Client: The target is a PIN domain-containing protein from the DPANN group, possibly a single domain of it: MSEGRYFYDTNAICEILKGNPAYKERSKAGGSTTLFNLAELNYSLKRQGKERADEQTTDYASCLVDVTVADVLEAMSLRVMRRAFSVPDAIGYVVAKRLGLKFLTGDKEFQGMDNVEFVK

The starting antibody Fv, numbered sequentially along each chain, is: VH: QVQLVQSGAELKKPGSSVKVSCKASGYNIINHTINWVKQAPGQGLEWIGRILAIGGKTHYNQDFKDKATLTVDKSTNTAYMELSSLRSEDTAVYYCARSVFGSLDDWGQGTLVTVSS VL: DIQMTQSPSTLSASVGDRVTITCKASENVGSGLSWYQQKPGKAPKLLIYGADDLETGVPSRFSGSGSGTDFTLTISSLQPDDFATYYCGQGYSLTMTFGQGTKVEVK

Structure prediction before any mutation:
């Protein structure tokens, strides 16, 4: 049950957790993410040695949205055309569009794309 | 809505132990972190520790490392705190509370543990 | 551990007064500061999280501000329901810590 405006990619979640002021209002606006993003998040936090990695990842469980097979098929077709997209990003972009959410990212590969809010 | 319901008051003798329960309703405890907080009579709040229900990982306040043991029973949707080797200074109200992003957003009603000789 | 120091310890106020409580952390806690209200015989209740975000169901007369080490809870116009003890608490570090509390009582 998400009422947020955004789909958070993994980098956006990392920036929110760091307390980056550029993300403060976007964090308050609320958002959704997928298990693929949480997998990337948990791995990234563990590589950084964050002792609360599991707690911080679990705190985003309430933001989870389902990914359908149709989402995967569409996302992988997109990724064939855009090899620079990670699997989680391609899926997140497609899911965001389906749910009427803005895909929030700091990844320049998405800058200028429809339904994307780019934050440096 | 989350509700945490704790077990009733306990009267204990020095040297014994006590196990306080904290049952969650309205949600599955597995997706949350449960904290325990001590409030001695007339005193402020002192954090004891927390347990992440998924996986059972704990972090303890160093002052309580040898006093408190936190567990979760997923099948009954209940968190537990056991206090060992009770002394008079362990007399307090003990709260369980859920945390999200470092804030304690839902609290149990509290359990009074009284230790008297 | 990060020490949290509240001031004042006790505050006498009348209905309608603007009330300000401060909380100082011994180390930078970013925005990882929360405010709690507790009435006698009751569990604490979360008011403010993230230093300045109002918890659902909390009246808009409550507000929080600050970041880093210096934080403030403000009640813009004190109501009879607001006489209580207030605690700040940080959840930024591995060990959560609380201020000593501020009792707001009838003048």
């Amino acid at each position: 049950m998400s009422e947020g405006r955004y789909f958070y990619d993994t980098n956006a979640i990392c920036e929110i957790l760091k307390g980056n002021p550029a993300y403060k209002e976007r964090s308050k606006a609320g958002g959704s993410t997928t298990l693929f993003n949480l997998a990337e998040l948990n791995y990234s936090l563990k590589r950084q040695g964050k002792e609360r990695a599991d707690e911080q990842t679990t705190d985003y469980a309430s933001c989870l949205v389902d990914v359908t097979v149709a989402d995967v098929l569409e996302a992988m077709s997109l990724r064939v055309m855009r090899r620079a997209f990670s699997v989680p990003d391609a899926i997140g972009y497609v899911v965001a569009k389906r749910l009427g959410l803005k895909f929030l990212t700091g990844d320049k590969e998405f800058q200028g794309m429809d339904n994307v809010e780019f934050v440096k | 809505q989350v509700q945490l319901v704790q077990s009733g008051a306990e009267l204990k003798k020095p040297g014994s132990s006590v196990k306080v329960s904290c049952k969650a309703s309205g949600y599955n405890i597995i997706n949350h972190t449960i904290n325990w907080v001590k409030q001695a009579p007339g005193q402020g709040l002192e954090w004891i520790g927390r347990i992440l229900a998924i996986g059972g990982k704990t972090h303890y306040n160093q002052d309580f490392k040898d006093k408190a043991t936190l567990t979760v029973d997923k099948s009954t949707n209940t968190a537990y705190m056991e206090l060992s080797s009770l002394r008079s200074e362990d007399t307090a109200v003990y709260y369980c509370a859920r945390s999200v992003f470092g804030s304690l957003d839902d609290w149990g009603q509290g359990t009074l543990v009284t230790v008297s000789s | 551990d990060i020490q949290m120091t509240q001031s004042p310890s006790t505050l006498s106020a009348s209905v309608g007064d603007r009330v300000t409580i401060t909380c100082k952390a011994s180390e930078n806690v970013g925005s990882g500061l929360s405010w709690y209200q507790q009435k006698p015989g009751k569990a604490p209740k979360l008011l403010i999280y993230g230093a300045d975000d109002l918890e659902t169901g909390v009246p808009s007369r409550f507000s929080g501000s600050g970041s880093g080490t210096d934080f403030t809870l403000t009640i813009s116009s004190l109501q009879p329901d607001d006489f209580a003890t207030y605690y700040c608490g940080q959840g930024y570090s591995l060990t959560m810590t609380f201020g000593q509390g501020t009792k707001v009582e009838v003048k």

Consultant: Every structure and binding outcome here is a prediction from a computed interface, not a measurement.

Client: The first design is VH Leu52Tyr/VL Tyr92Phe. The leucine rests against target Asp54 and Thr58, and the backbone of VL Tyr92 hydrogen-bonds to target Arg52. Does the pair strengthen or weaken the complex?

Consultant: It is predicted to weaken it greatly, so the start remains the parent sequence. No reliable binding arrangement emerges. Tyrosine may be too bulky at VH 52, but the two effects can't be separated.

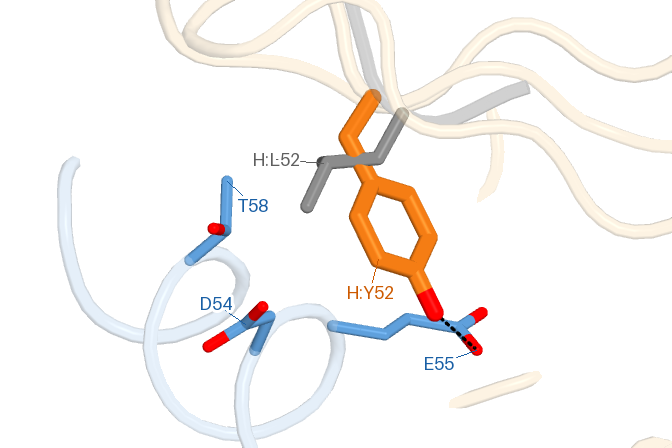
VH Leu52Tyr is shown with the old side chain gray, the new one orange, and target Asp54, Glu55 and Thr58 blue. In every panel, a dashed line is a polar contact in that particular model; the discussion ignores those that don't recur across predictions.

Client: VL Gly32 has no consistent target contact. Is the VL Gly32Tyr variant a weaker or stronger partner?

Consultant: Stronger, the prediction suggests, and it becomes the parent sequence. The tyrosine hydrogen-bonds to the backbone of target Leu17, apparently spanning a gap that glycine, with no side chain, leaves open.

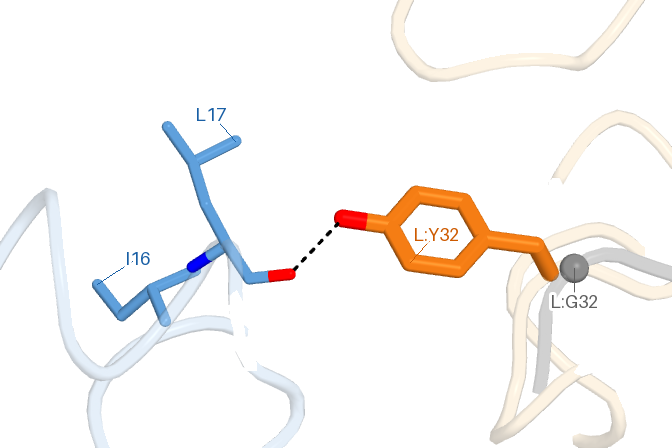
VL Gly32Tyr is shown with target Ile16 and Leu17.

Client: VL Tyr92 bonds to target Arg52 through its backbone. Is binding lost with VL Tyr92Gln?

Consultant: No, predicted binding is about the same, and the parent sequence stays. Glutamine keeps that backbone bond, which probably explains why the side chain matters little.

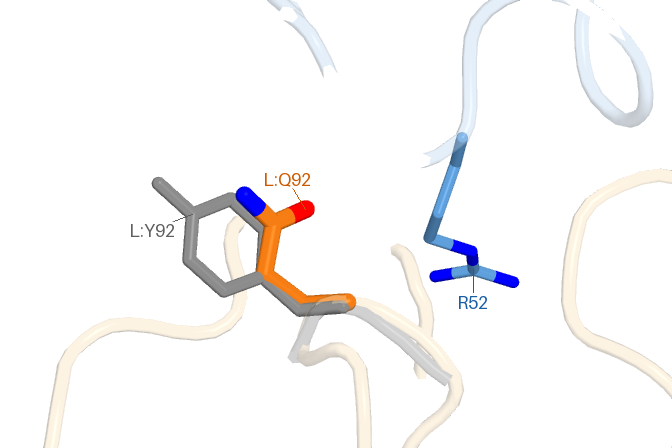
VL Tyr92Gln is shown with target Arg52.

Client: VH Gly56 makes no lasting contact, while VH Phe101 lies against target Asp59 and Tyr60, its backbone bonding to that aspartate. Does VH Gly56Asp/Phe101Gln strengthen or weaken the complex?

Consultant: It weakens the modelled complex and is dropped. The glutamine touches target Leu17 and hydrogen-bonds to target Asp59 and the Gln56 backbone, but VH Asp56 finds no partner. Contacts between VH Leu52 and target Glu55, and between VL Ser93 and target Arg52, disappear. Those losses may outweigh the gains, though either substitution could be responsible.

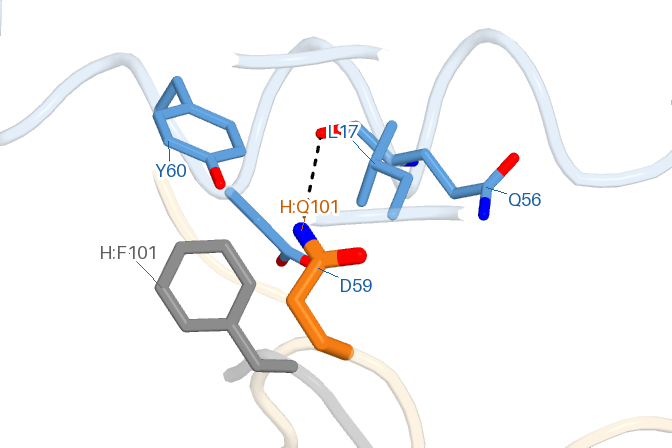
VH Phe101Gln is shown with target Leu17, Gln56, Asp59 and Tyr60.

Client: VL Asp52 forms salt bridges with target Lys24 and Lys28. Is the VL Asp52Glu variant a weaker or stronger partner?

Consultant: Weaker, by prediction, so aspartate stays. Glutamate loses the bridges and only grazes target Lys24. The charge is the same, so the longer side chain probably misplaces it.

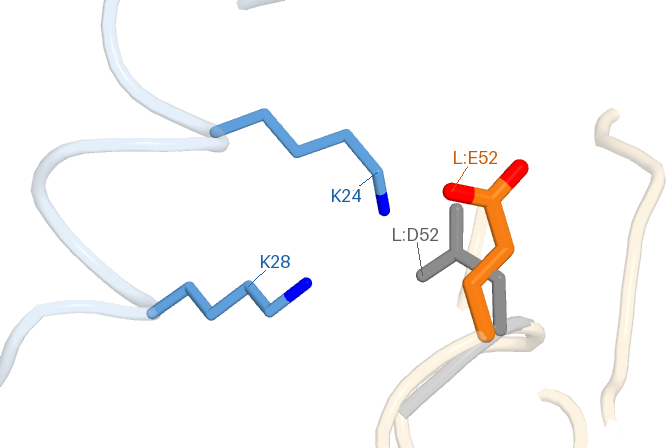
VL Asp52Glu is shown with target Lys24 and Lys28.

Client: In the parent sequence, VH Leu52 nestles against target Asp54, Glu55 and Thr58. Is binding lost with VH Leu52Lys?

Consultant: Yes, predicted binding declines sharply, and leucine stays. The antibody has no dependable placement. Although the nearby acids might seem to invite lysine, this spot appears to need compact, nonpolar packing.

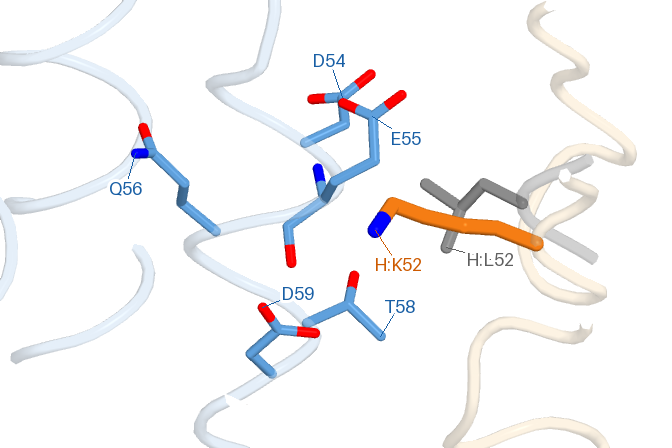
VH Leu52Lys is shown with target Asp54, Glu55, Gln56, Thr58 and Asp59.

Client: VH Thr33 leans on target Glu55, and VL Met96 has no regular contact. Does VH Thr33Ser/VL Met96Leu strengthen or weaken the complex?

Consultant: It strengthens the computed complex, and both substitutions join the parent sequence. Serine stays against target Glu55 and adds a hydrogen bond to it, while leucine just brushes target Arg52. VH His32 now touches and bonds to target Asp59, though VL Tyr92 loses its backbone bond. The smaller serine may let its loop settle closer, but neither substitution is tested alone.

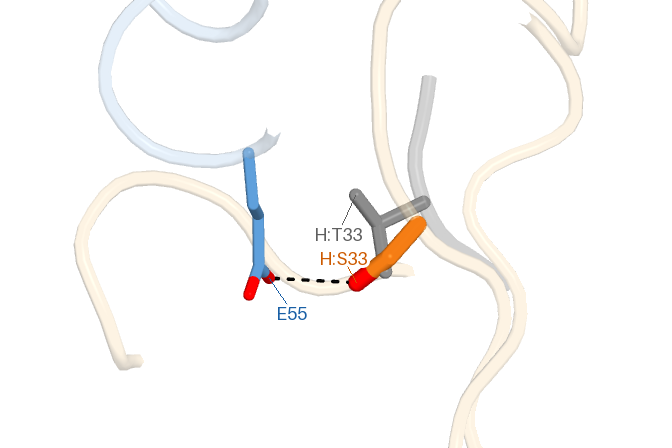
VH Thr33Ser is shown with target Glu55.

Client: VH Asn31 skims target Thr58, Asp59 and Ala61, and VL Asp53 lies against target Lys28 in a salt bridge. Is VH Asn31Asp/VL Asp53Ser a weaker or stronger partner?

Consultant: Weaker, it appears from the model, so neither is kept. VH Asp31 meets target Ala61 and VH Ser99 gains a bond to target Glu55, but VL Ser53 scarcely reaches the target lysines. The missing salt bridge is a plausible cause.

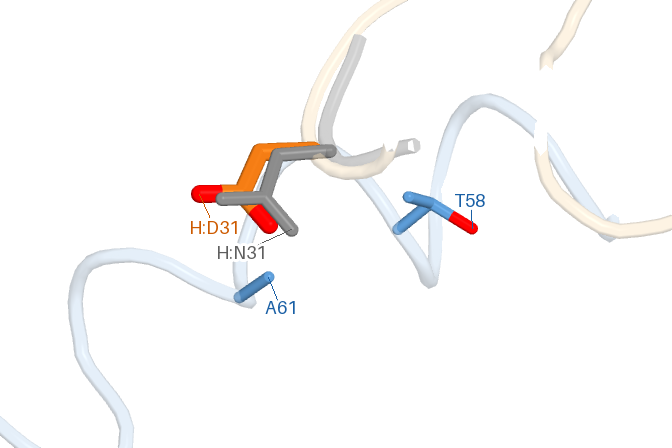
VH Asn31Asp is shown with target Thr58 and Ala61.

Client: VH Phe101 contacts target Asp59 and Tyr60, and VL Tyr32 bonds to the backbone of target Leu17. Is binding lost with VH Phe101Asn/VL Tyr32Val?

Consultant: Yes, binding is expected to decline, and the parent sequence stands. Asparagine retains only the backbone bond to target Asp59, and valine makes no stable contact. Both may be too short to reach their partners.

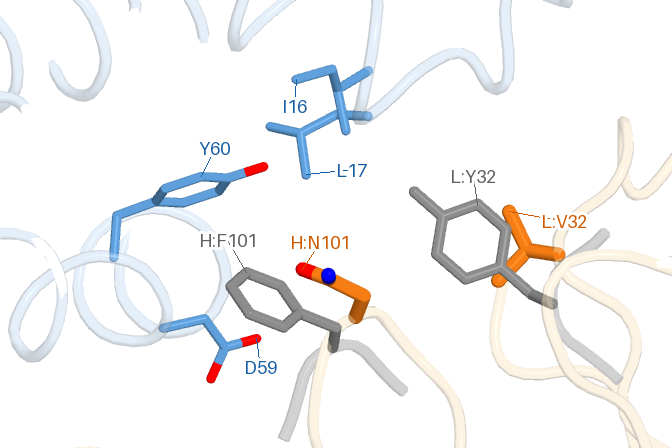
VH Phe101Asn/VL Tyr32Val is shown with target Ile16, Leu17, Asp59 and Tyr60.

Client: VH Ile54 grazes target Thr58, and the VL Gly91 backbone bonds to target Arg52. Does VH Ile54Thr/VL Gly91Trp strengthen or weaken the complex?

Consultant: It weakens it severely in the prediction and is discarded. With no trustworthy arrangement, contacts can't explain why. Tryptophan may simply not fit where glycine approaches the target, though the threonine could contribute.

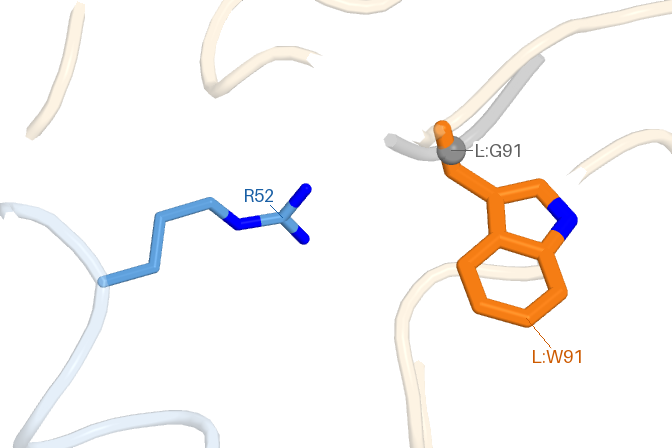
VL Gly91Trp, overlaid on the parent's pose, is shown with target Arg52.

Client: VH Asn31 lightly touches target Thr58, Asp59 and Ala61, and VL Asp52 now bridges to target Lys24. Is VH Asn31Trp/VL Asp52Trp a weaker or stronger partner?

Consultant: Far weaker, as computed, so the parent sequence is unchanged. No convincing complex forms. Added bulk at either site, or the loss of an acid facing the lysine, could account for that.

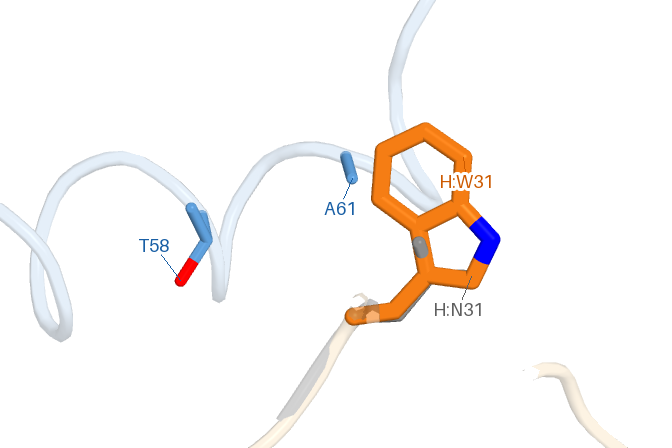
VH Asn31Trp, overlaid on the parent's pose, is shown with target Thr58 and Ala61.

Client: VH His32 touches and hydrogen-bonds to target Asp59, and VL Leu94 sits against target Glu51 and Arg52. Is binding lost with VH His32Pro/VL Leu94Ile?

Consultant: Yes, modelled binding falls steeply, and both are dropped. Proline hardly reaches target Asp59, and isoleucine keeps only target Glu51. Proline cannot donate a hydrogen bond and isoleucine branches nearer the backbone, so each may spoil the fit.

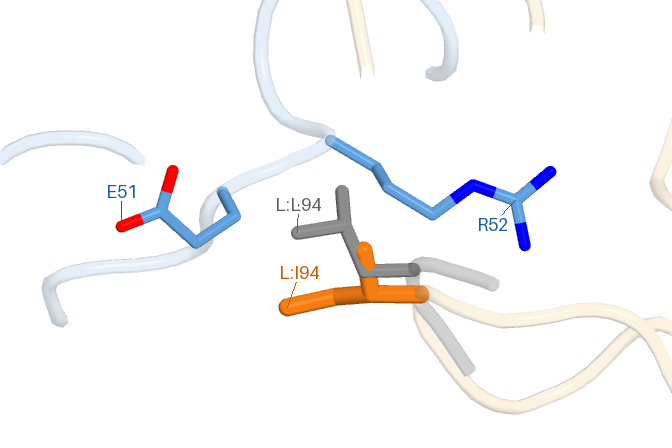
VL Leu94Ile is shown with target Glu51 and Arg52.

Client: VH Ile54 brushes target Thr58, and VH Phe101 still rests on target Asp59 and Tyr60. Does VH Ile54Val/Phe101Gln strengthen or weaken the complex?

Consultant: It is predicted to strengthen it, giving a new parent sequence. Valine makes the same faint contact. Glutamine fits against target Leu17, Gln56 and Asp59, keeps its backbone bond, and adds hydrogen bonds to that aspartate and to the side chain and backbone of target Gln56. VL Tyr32 also bonds to target Gln56, and VH Ser99 to target Glu55, although VH Arg50 and VL Ser93 lose contacts with target Arg52. This polar network probably helps. The same glutamine fares worse alongside VH Gly56Asp, which suggests that its companion substitution or the parent sequence matters.

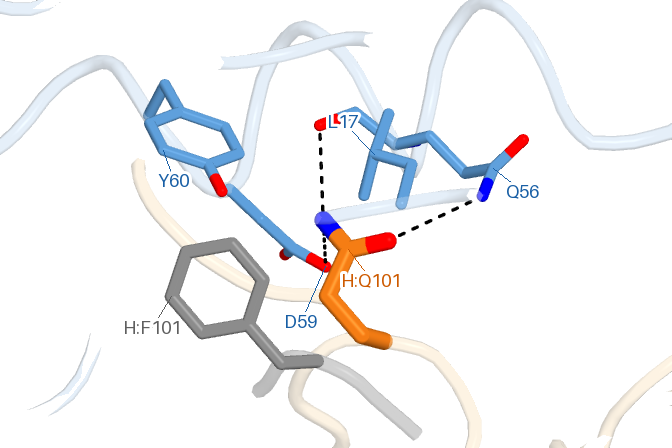
VH Phe101Gln is shown with target Leu17, Gln56, Asp59 and Tyr60.

Client: VH Val100 just reaches target Asp59, and VL Val29 has no persistent contact. Is VH Val100Ile/VL Val29Ile a weaker or stronger partner?

Consultant: Apparently neither, in the model, so both valines stay. VH Val54 settles against target Thr58, but the isoleucines add no contacts themselves, probably because they sit at the margins.

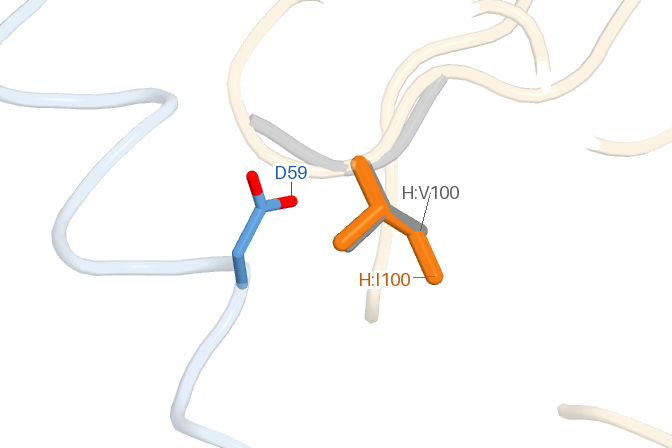
VH Val100Ile is shown with target Asp59.

Client: VH Gln101 touches target Leu17 and hydrogen-bonds to target Gln56 and Asp59. Is binding lost with VH Gln101Tyr?

Consultant: Yes, predicted binding drops greatly, so glutamine stays. Tyrosine behaves like the earlier phenylalanine, lying against target Asp59 and Tyr60 with only its backbone bonded, and VL Ser93 regains its bond to target Arg52. This single substitution suggests that a ring cannot replace glutamine's side-chain hydrogen bonds.

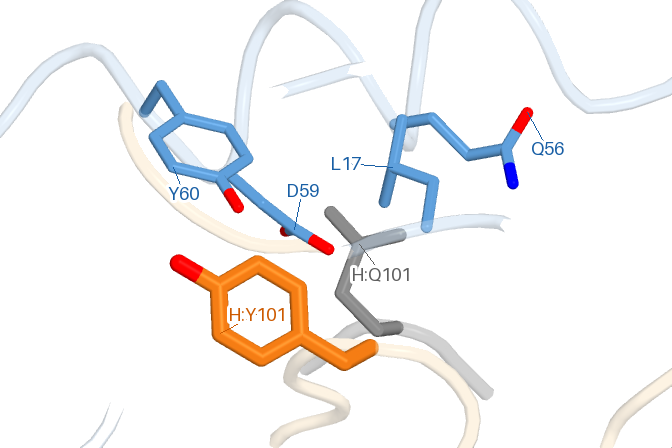
VH Gln101Tyr is shown with target Leu17, Gln56, Asp59 and Tyr60.

Client: Salt bridges link VH Lys57 to target Asp54, and VL Asp53 to target Lys24 and Lys28. Does VH Lys57Glu/VL Asp53Ser strengthen or weaken the complex?

Consultant: It weakens the modelled complex and isn't kept. Glutamate puts a negative charge near target Asp54, serine only skims the lysines, and VH Gln101 loses contacts with target Leu17 and Gln56. Poorer charge matching at either site is the likely cost.

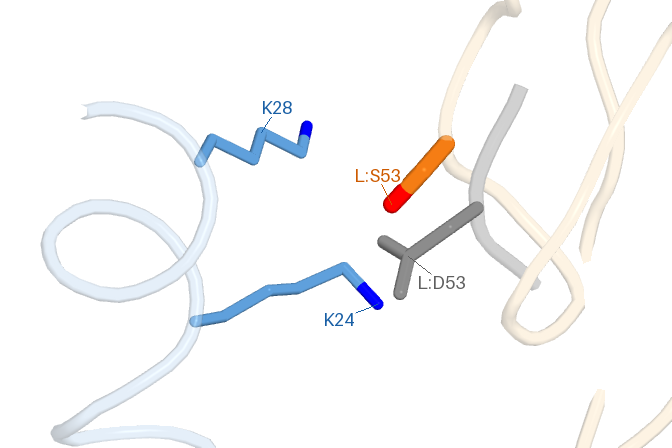
VL Asp53Ser is shown with target Lys24 and Lys28.

Client: VH Ile30 grazes target Thr58, and VH Ala53 has no firm contact. Is VH Ile30Thr/Ala53Pro a weaker or stronger partner?

Consultant: Weaker, the prediction indicates, so the parent sequence holds. Threonine still grazes target Thr58 and proline presses against it, but VH Leu52 loses its contact there and VH Gln101 loses a bond to target Gln56. Proline may reshape the loop, though its effect isn't isolated.

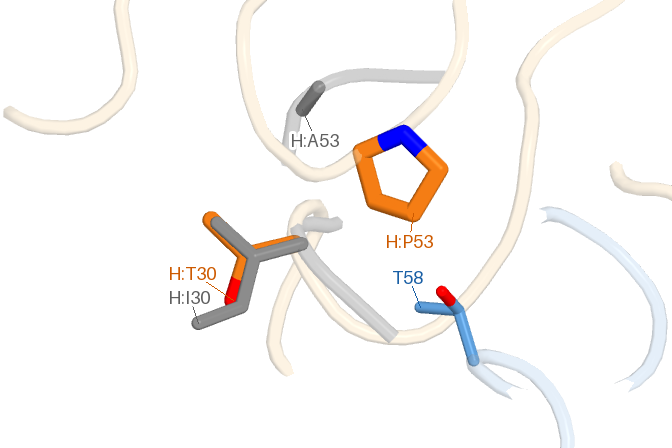
VH Ile30Thr/Ala53Pro is shown with target Thr58.

Client: Which design is best overall?

Consultant: The one carrying VH Thr33Ser/Ile54Val/Phe101Gln and VL Gly32Tyr/Met96Leu, which has a confidently modelled interface and is predicted to bind far better than the start: VH: QVQLVQSGAELKKPGSSVKVSCKASGYNIINHSINWVKQAPGQGLEWIGRILAVGGKTHYNQDFKDKATLTVDKSTNTAYMELSSLRSEDTAVYYCARSVQGSLDDWGQGTLVTVSS VL: DIQMTQSPSTLSASVGDRVTITCKASENVGSYLSWYQQKPGKAPKLLIYGADDLETGVPSRFSGSGSGTDFTLTISSLQPDDFATYYCGQGYSLTLTFGQGTKVEVK

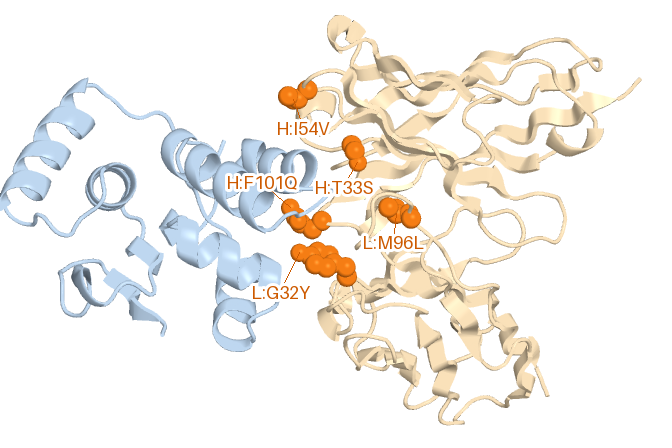
The whole final complex is shown with the target pale blue, the binder pale orange, and side chains that differ from the start as orange spheres.

Client: What does this target want from a binder?

Consultant: The predictions favor hydrogen bonds along the target helix bearing Glu55, Gln56 and Asp59. VH Ser33 and Ser99 meet the first, VL Tyr32 the second and VH His32 the third, while VH Gln101 spans the latter two. The tyrosine also reaches the backbone of target Leu17.

They also favor matched charges, with VL Asp52 and Asp53 facing the target's Lys24 and Lys28 patch, VH Arg50 facing target Glu55, and VH Lys57 facing target Asp54. Leucines at VH 52 and VL 94 supply packing, and VL Gly91 offers its backbone to target Arg52.

They disfavor lysine at VH 52, a longer acid at VL 52 and tyrosine at VH 101. Less certainly, since the evidence comes from paired substitutions, they argue against removing salt bridges, putting proline at VH 32 or 53, and crowding VH 52, VL 52 or VL 91 with large rings.